# Minibinder design against a DUF424 domain-containing protein

The target is a DUF424 domain-containing protein from a Thermoprotei archaeon, and the sequence used may be a single domain of it.

Target sequence: MPSQPSNAGKDPQTKAKSEKLFFVKVHSHGADVVVAVCDRELLGKNFTEGDFVLEIREEFYGGKLATFDEVYELMRTATIVNVIGEKIVGELVRRKIIEEEALIHICGIPHVQIITV

The site spanned strands, loops and short stretches of helix, mixing hydrophobic side chains with acidic and other polar ones. The 74-residue binder met it with its first helix, two strands and several loops.

Starting binder: MKDYTPEEIAEIAYEKMKRFKMNPIGPKVESEEEERRLREEARRLGLVALRAGDRLFFVRLRPDGIVIVYPYPR

Computed backbone of the complex, before any changes:
């Protein structure tokens, strides 16, 4: 018997995949709250350009899937923001939430780290 | 923040990065001459350079107390 027919429209994984969702994880220590965000497709990947290595570690970024609005609300409460990915970073820059001068690019992938001291 | 030098603020930011296992992203420094060149370039760009093991990383200190981390290929 062939595999199941497509579950388009009702497949929870297909539905979640079609929404613009990002991985977000919150880390806390004392007064510090880190919000770590990455594009969904980047989790677990590594990129190297010269001396720079960009590791999108599951233990750091691999929290829950969230919409942009949910990510933004978490970022507003954070003391440290660590964001990676062309989609999430592009949206933050377009909305002028993060300045372009704070970006770096490794293998074409934008990354930003902002720390409140 | 209050009464901290720029270098002290950069060190505080680095300690937070270490605590949360955020990697400082910056060029490896293979000689003291290379470190001097990178620190001079950072100064020219208005950045504070901080040594982290065999790498330098660079931060910009904003008047509102925000520290922006710059990995230094550019």
């Amino acid at each position: 018997m062939p595999s199941q027919p497509s579950n388009a429209g009702k497949d929870p994984q297909t539905k979640a995949k079609s929404e613009k969702l990002f991985f977000v994880k919150v880390h806390s220590h004392g007064a510090d709250v880190v919000v770590a965000v990455c594009d969904r497709e980047l989790l677990g990947k590594n990129f190297t350009e010269g001396d720079f290595v960009l590791e999108i570690r599951e233990e750091f970024y691999g929290g829950k899937l969230a919409t942009f609005d949910e990510v933004y609300e978490l970022m507003r409460t954070a003391t440290i923001v660590n964001v990676i990915g062309e989609k999430i970073v592009g949206e933050l820059v377009r909305r002028k939430i993060i300045e372009e001068e704070a970006l770096i690019h490794i293998c074409g992938i934008p990354h930003v780290q902002i720390i409140t001291v | 923040m209050k009464d901290y030098t720029p270098e002290e603020i950069a060190e505080i930011a680095y300690e937070k990065m270490k605590r949360f296992k955020m990697n400082p992203i910056g060029p490896k420094v293979e000689s003291e001459e290379e470190e001097r060149r990178l620190r001079e370039e950072a100064r020219r760009l208005g950045l504070v350079a901080l040594r982290a093991g065999d790498r330098l990383f660079f931060v910009r200190l904003r008047p509102d107390g925000i520290v922006i981390v710059y990995p230094y290929p550019r």

All structures here were predicted, and the binding outcomes were computed from their interfaces, not measured. Each trial mutated the best design so far, called the parent, and was compared with it. Target residues are labelled as such; all others belong to the binder.

## Trial 1

Methionine in place of Phe20, with tryptophan in place of Ile25, was predicted to impair binding. From the first helix, Phe20 had covered target His27, Ser28, His29, Asp32, Val34 and Ile80; methionine retained only the histidines and valine. In the following loop, Trp25 kept target Phe52 but exchanged target Ile106 for other neighbours. Losing the broad ring may have contributed.

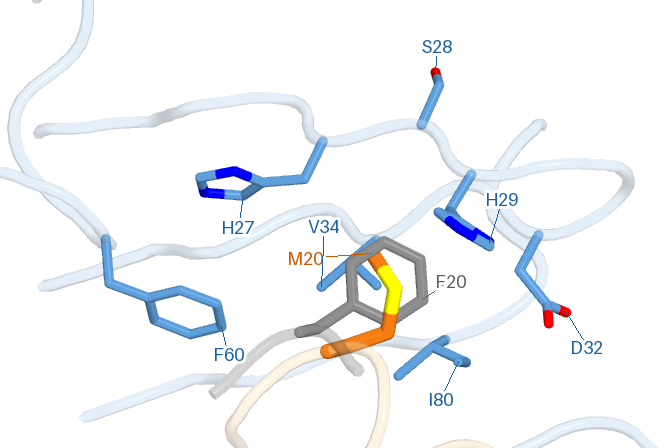
Methionine in place of Phe20 near target His27, His29 and Val34, with the old side chain gray, the new one orange and target residues blue. In every panel, a dashed line is a polar contact in that particular model; the text follows the consensus of the predictions, so the two can differ.

## Trial 2

With phenylalanine in place of Ala13 and glutamine in place of Phe20, predicted affinity fell sharply. The complex could not be placed reliably, leaving the new contacts unknown. Ala13, in the first helix, had rested against target Ile115, where a ring may not fit, and glutamine probably replaced Phe20's hydrophobic surface poorly.

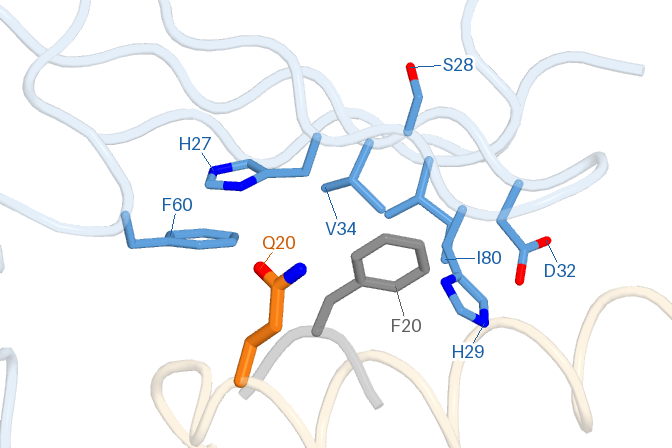
Glutamine in place of Phe20, with target His27, His29, Val34 and Ile80.

## Trial 3

Aspartate in place of Met22 and alanine in place of Val69 left predicted affinity about level. Loop residue Met22 had touched target Phe60, Ile80, Asn82 and Gln113; aspartate reached only Phe60. Position 69 lost its backbone hydrogen bond to target Gln113. The binder shifted, and new contacts, including an Asn23 hydrogen bond to target Asn82, may have compensated.

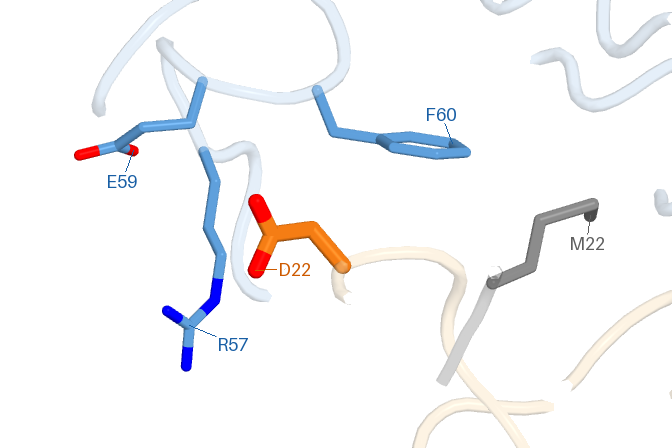
Aspartate in place of Met22 near target Arg57, Glu59 and Phe60, with the old binder laid onto the new pose.

## Trial 4

Serine in place of Pro27 and aspartate in place of Tyr70 made little difference to predicted binding. Ser27 let go of target Phe52, while loop position 70 moved from target Glu101 and Ala102 to Ile104. A new salt bridge between Arg55 and target Asp51 perhaps offset the losses. The starting design remained the parent.

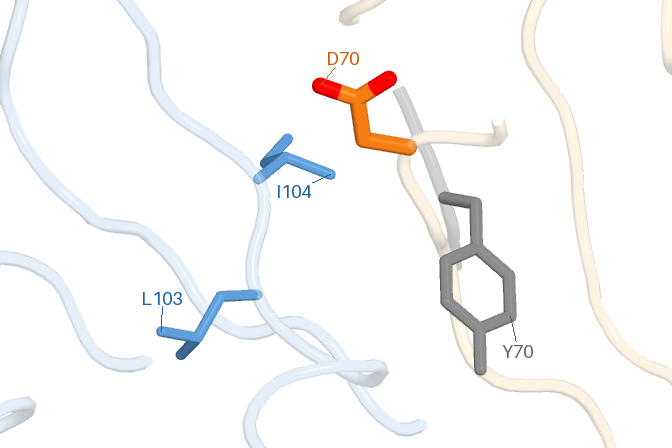
Aspartate in place of Tyr70 near target Leu103 and Ile104, with the old binder laid onto the new pose.

## Trial 5

Leucine in place of Lys21 gave a much poorer predicted binder. The loop's backbone hydrogen bond to target Arg57 disappeared, leucine only grazed target Gln113, and Phe20 lost target His27 and Ser28. Leucine may have altered the turn out of the helix, disturbing its neighbour.

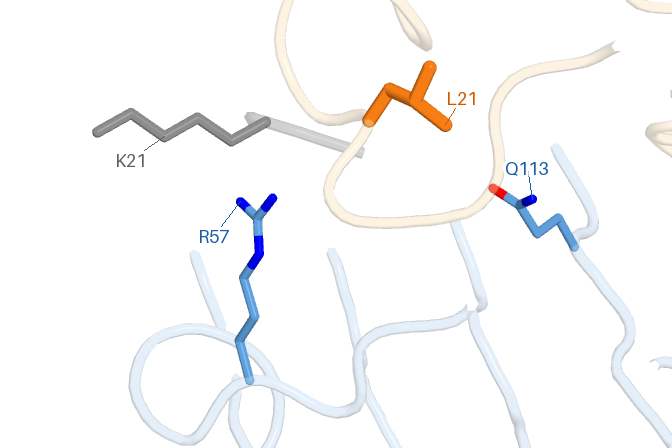
Leucine in place of Lys21, with target Arg57 and Gln113.

## Trial 6

Predicted affinity fell with serine in place of Ala13 and leucine in place of Arg55. Serine made only faint contact with target Ile115 and Val117, a nonpolar patch probably ill suited to a hydroxyl. On the second strand, leucine could not reproduce arginine's hydrogen bond to the backbone of target Asp51. Either loss could have mattered.

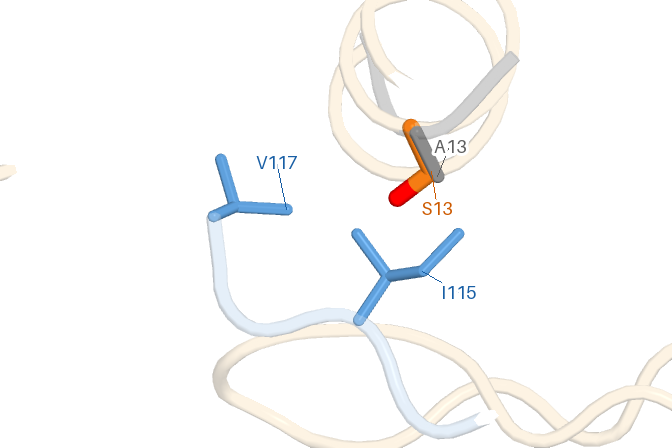
Serine in place of Ala13, with target Ile115 and Val117.

## Trial 7

Glycine in place of Lys21, together with lysine in place of Val69, was predicted to improve binding. Glycine kept the backbone hydrogen bond to target Arg57, showing that this bond needed no lysine side chain. Lys69 preserved the backbone pairing with target Gln113, and its longer chain also reached target Ile104. Their separate effects were unresolved, and both were carried forward.

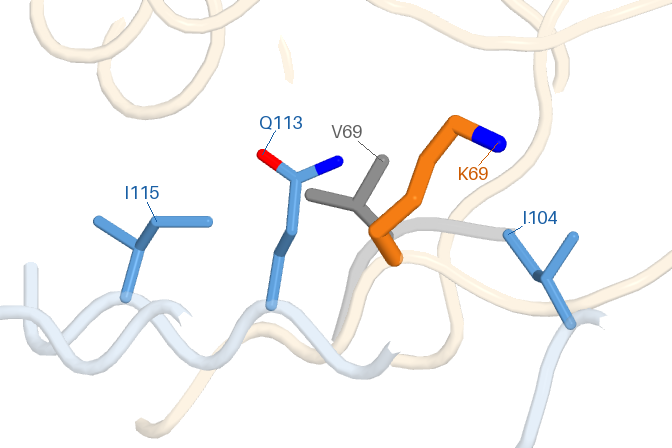
Lysine in place of Val69, with target Ile104, Gln113 and Ile115.

## Trial 8

Isoleucine in place of Phe20 was predicted to impair binding severely. It still touched target His29, Val34 and Ile80, but no longer His27, Ser28 or Asp32. Hydrophobicity alone was apparently insufficient: this patch seemed to need the reach and flat face of the ring.

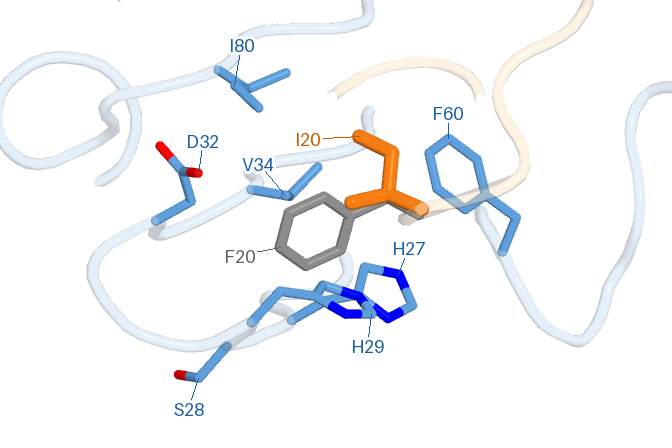
Isoleucine in place of Phe20, with target His27, His29, Val34 and Ile80.

## Trial 9

Leucine in place of Lys16 sent predicted affinity steeply down. This helix position still lay against target Asp32 and Ile80, but its salt bridge to Asp32 was gone, and Phe20 lost contact with both. The charge pair probably helped seat the helix.

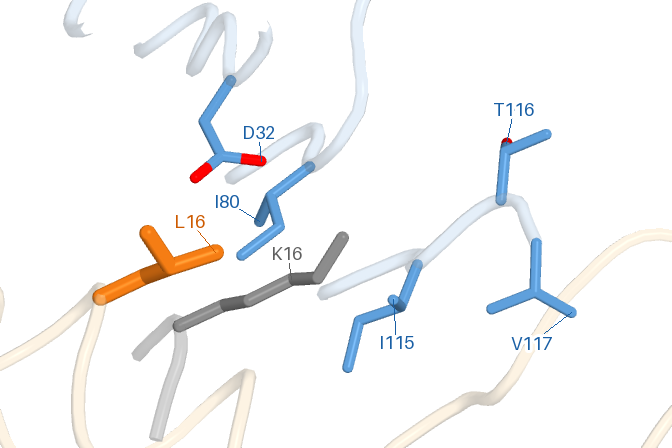
Leucine in place of Lys16, with target Asp32, Ile80 and Ile115.

## Trial 10

The design with aspartate in place of Ala13 and glutamine in place of Pro27 was a far poorer predicted binder. No dependable arrangement of the complex emerged. Pro27 had only brushed target Phe52 in this parent, so a charge forced against target Ile115 was the likelier, though unproven, cause.

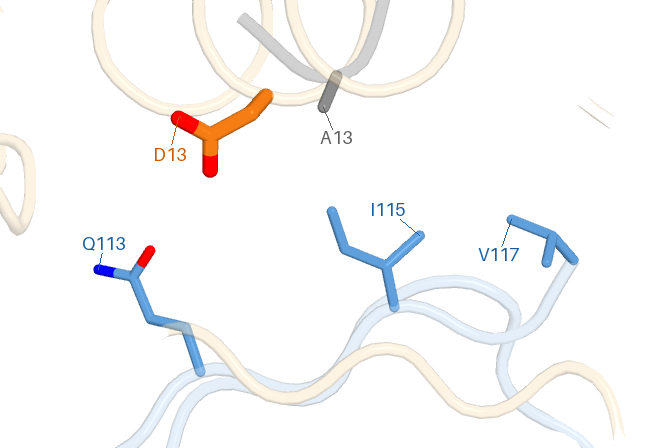
Aspartate in place of Ala13, with target Gln113, Ile115 and Val117.

## Trial 11

Leucine in place of Ile9 and glutamate in place of Arg19 lowered predicted affinity greatly. Both sat in the first helix. Leu9 maintained the contact with target Val117. Glu19 stayed beside target His29 and gained a hydrogen bond to it, but brought negative charge close to target Asp32. Repulsion may have outweighed the new bond.

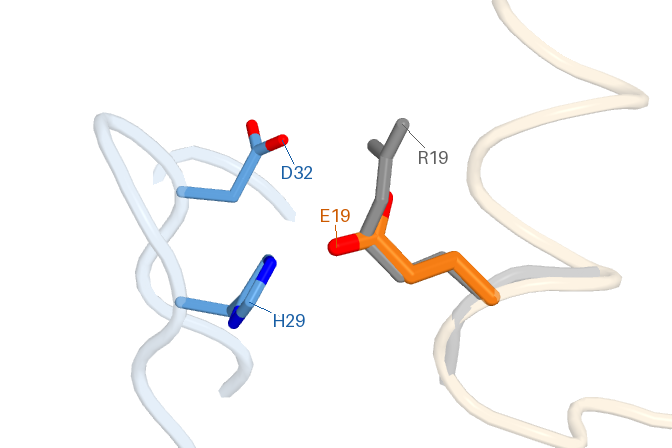
Glutamate in place of Arg19, with target His29 and Asp32.

## Trial 12

Predicted affinity rose with leucine in place of Tyr70. Tyrosine had leaned on target Glu101 and Ala102, whereas leucine settled against target Phe52 and Ile104, plausibly a better match for a nonpolar side chain. The third strand also changed register, with Ile66 taking over from Val67 in backbone pairing with target Ile115. This design became the parent.

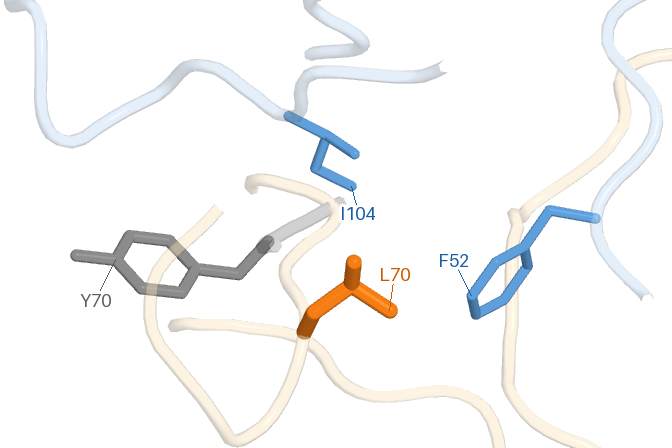
Leucine in place of Tyr70 near target Phe52 and Ile104, with the old binder laid onto the new pose.

## Trial 13

Histidine in place of Lys16, with tyrosine in place of Arg62, was predicted to impair binding greatly. The binder's placement was too uncertain to read contacts. Arg62, on the second strand, had only skimmed target Glu99, Glu101 and Ala102. Shorter and mostly uncharged, histidine probably could not sustain the salt bridge to target Asp32, although tyrosine may also have contributed.

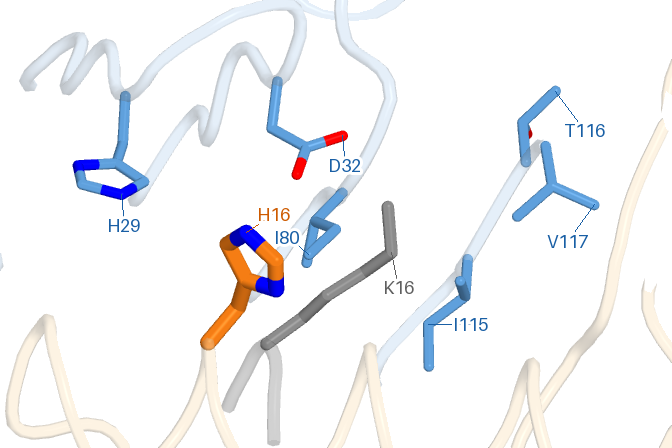
Histidine in place of Lys16, with target His29, Asp32 and Ile80.

## Trial 14

Leucine in place of Ile25 and valine in place of Ile66 produced a better predicted binder. Leu25 kept target Phe52 and Ile104. Val66 kept the backbone bond to target Ile115 but lost target Val117, while Lys16 gained contact with target Ile115. These small differences did not clearly explain the gain. Both mutations were kept.

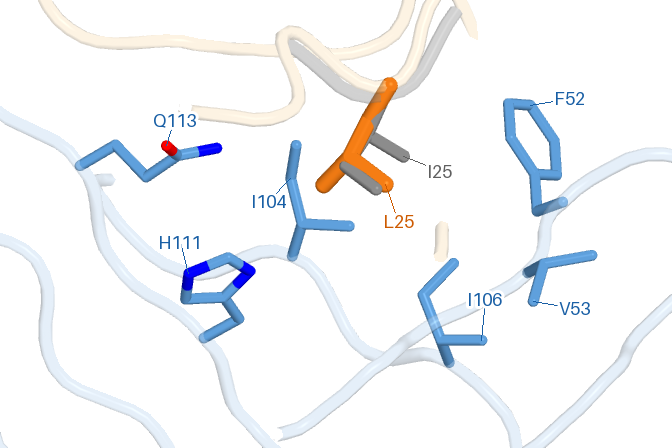
Leucine in place of Ile25, with target Phe52, Ile104 and Ile106.

## Trial 15

With isoleucine in place of Gly26 and valine in place of Arg74, predicted affinity fell a long way. Loop position 26 remained marginal to target Phe52. The terminal Arg74 had formed a salt bridge with target Glu49 and touched target His105; valine did neither. Lys28 and Arg55 also lost hydrogen bonds to target Asp51. The missing charge or a stiffer loop could have been responsible.

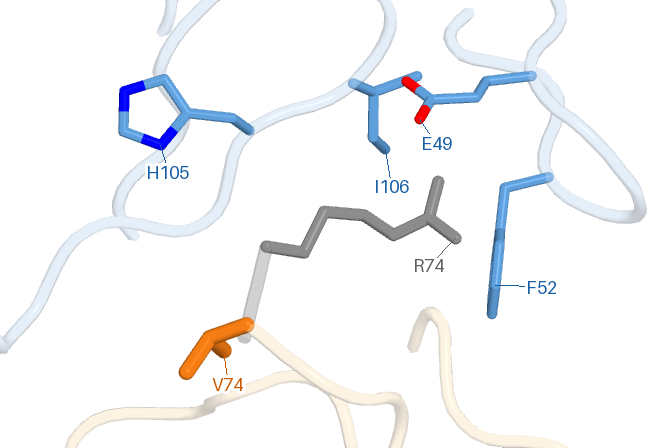
Valine in place of Arg74, with target Glu49, Phe52 and His105.

## Trial 16

Tyrosine in place of Ile68 made a poorer predicted binder. On the third strand, isoleucine had paired with the backbone of target Gln113 and touched target Ile115. Tyrosine instead faced target Glu101, Ala102 and Ile114, hydrogen bonding to target Glu99. Backbone pairing returned to positions 67 and 69, suggesting that the ring favored the earlier register.

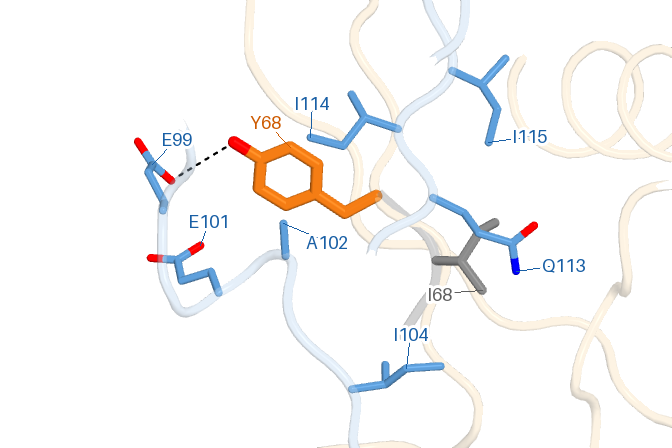
Tyrosine in place of Ile68, with target Glu99, Glu101, Gln113 and Ile115.

## Trial 17

Leucine in place of both Met22 and Lys69 was predicted to impair binding heavily. Methionine had extended among target Phe60, Ile80, Asn82, Gln113 and Ile115; branched leucine reached only Phe60. In this parent, Lys69 had made a salt bridge and a hydrogen bond with target Glu101. Both vanished, and the strand again slipped back. Either mutation could have driven the fall.

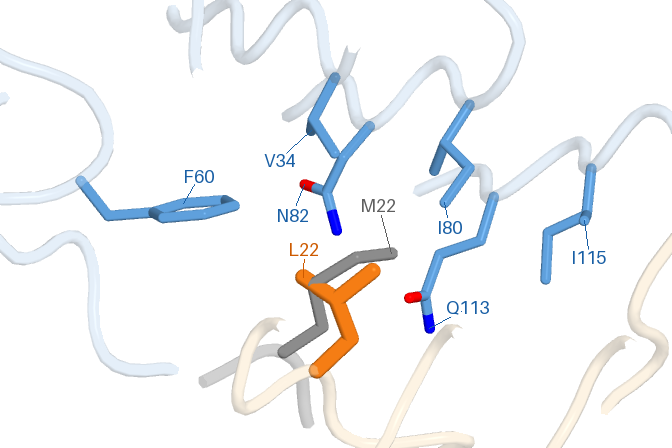
Leucine in place of Met22, with target Phe60, Ile80, Asn82 and Gln113.

## Trial 18

Predicted affinity dropped markedly with valine in place of Met22 and glutamine in place of Lys69. Valine touched only target Phe60. Glutamine retained the hydrogen bond to the backbone of target Glu101 but could not form the salt bridge. Since shortening Met22 had been tolerated in trial 3, albeit in a shifted pose, the lost charge may have shared responsibility.

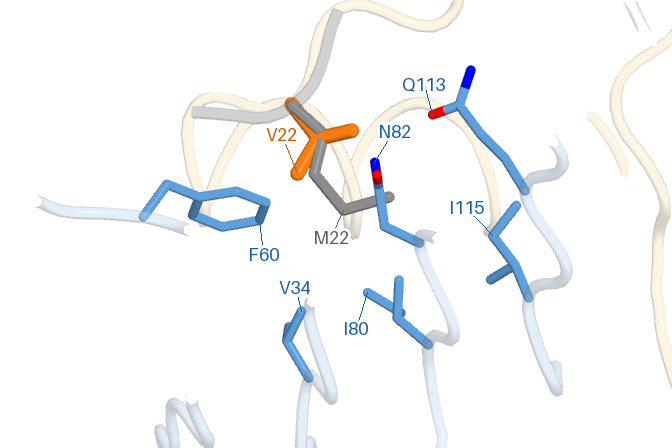
Valine in place of Met22, with target Phe60, Ile80, Asn82 and Ile115.

## What the predictions favor

The best design came from trial 14 and carried Gly21, Leu25, Val66, Lys69 and Leu70. It was a far better predicted binder than the start, with a confidently modelled interface.

Final binder: MKDYTPEEIAEIAYEKMKRFGMNPLGPKVESEEEERRLREEARRLGLVALRAGDRLFFVRLRPDGVVIKLPYPR

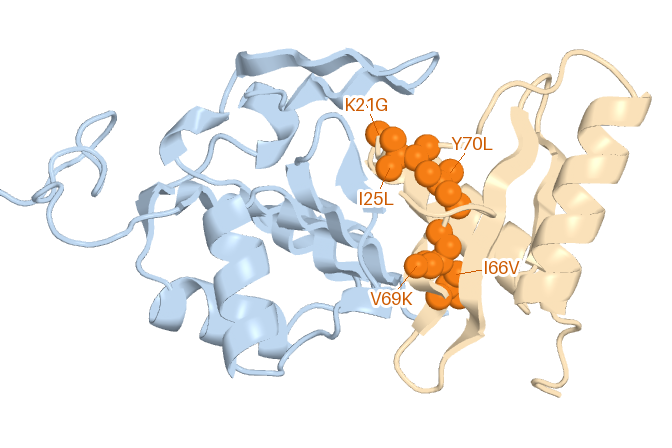
The final complex, with the target pale blue, the binder pale orange and side chains that differ from the start as orange spheres.

Single mutations gave the clearest guidance. The predictions favored an aromatic ring at position 20 against target His27, His29 and Val34, and lysine at 16 beside target Asp32. They preferred leucine to tyrosine at 70, against target Phe52 and Ile104, and isoleucine to tyrosine at 68, where the strand paired with target Gln113. At 21, glycine or lysine preserved the backbone bond to target Arg57, while leucine was disfavored.

Paired mutations suggested, less firmly, a small nonpolar residue at 13 against target Ile115, a long flexible methionine at 22, and leucine at 25. They also pointed to positive charges at 55, 69 and 74, facing target Asp51, Glu101 and Glu49. The changes to avoid appeared to be bulk or polarity at 13, negative charge near target Asp32, and loss of the basic side chains that met the site's acidic residues.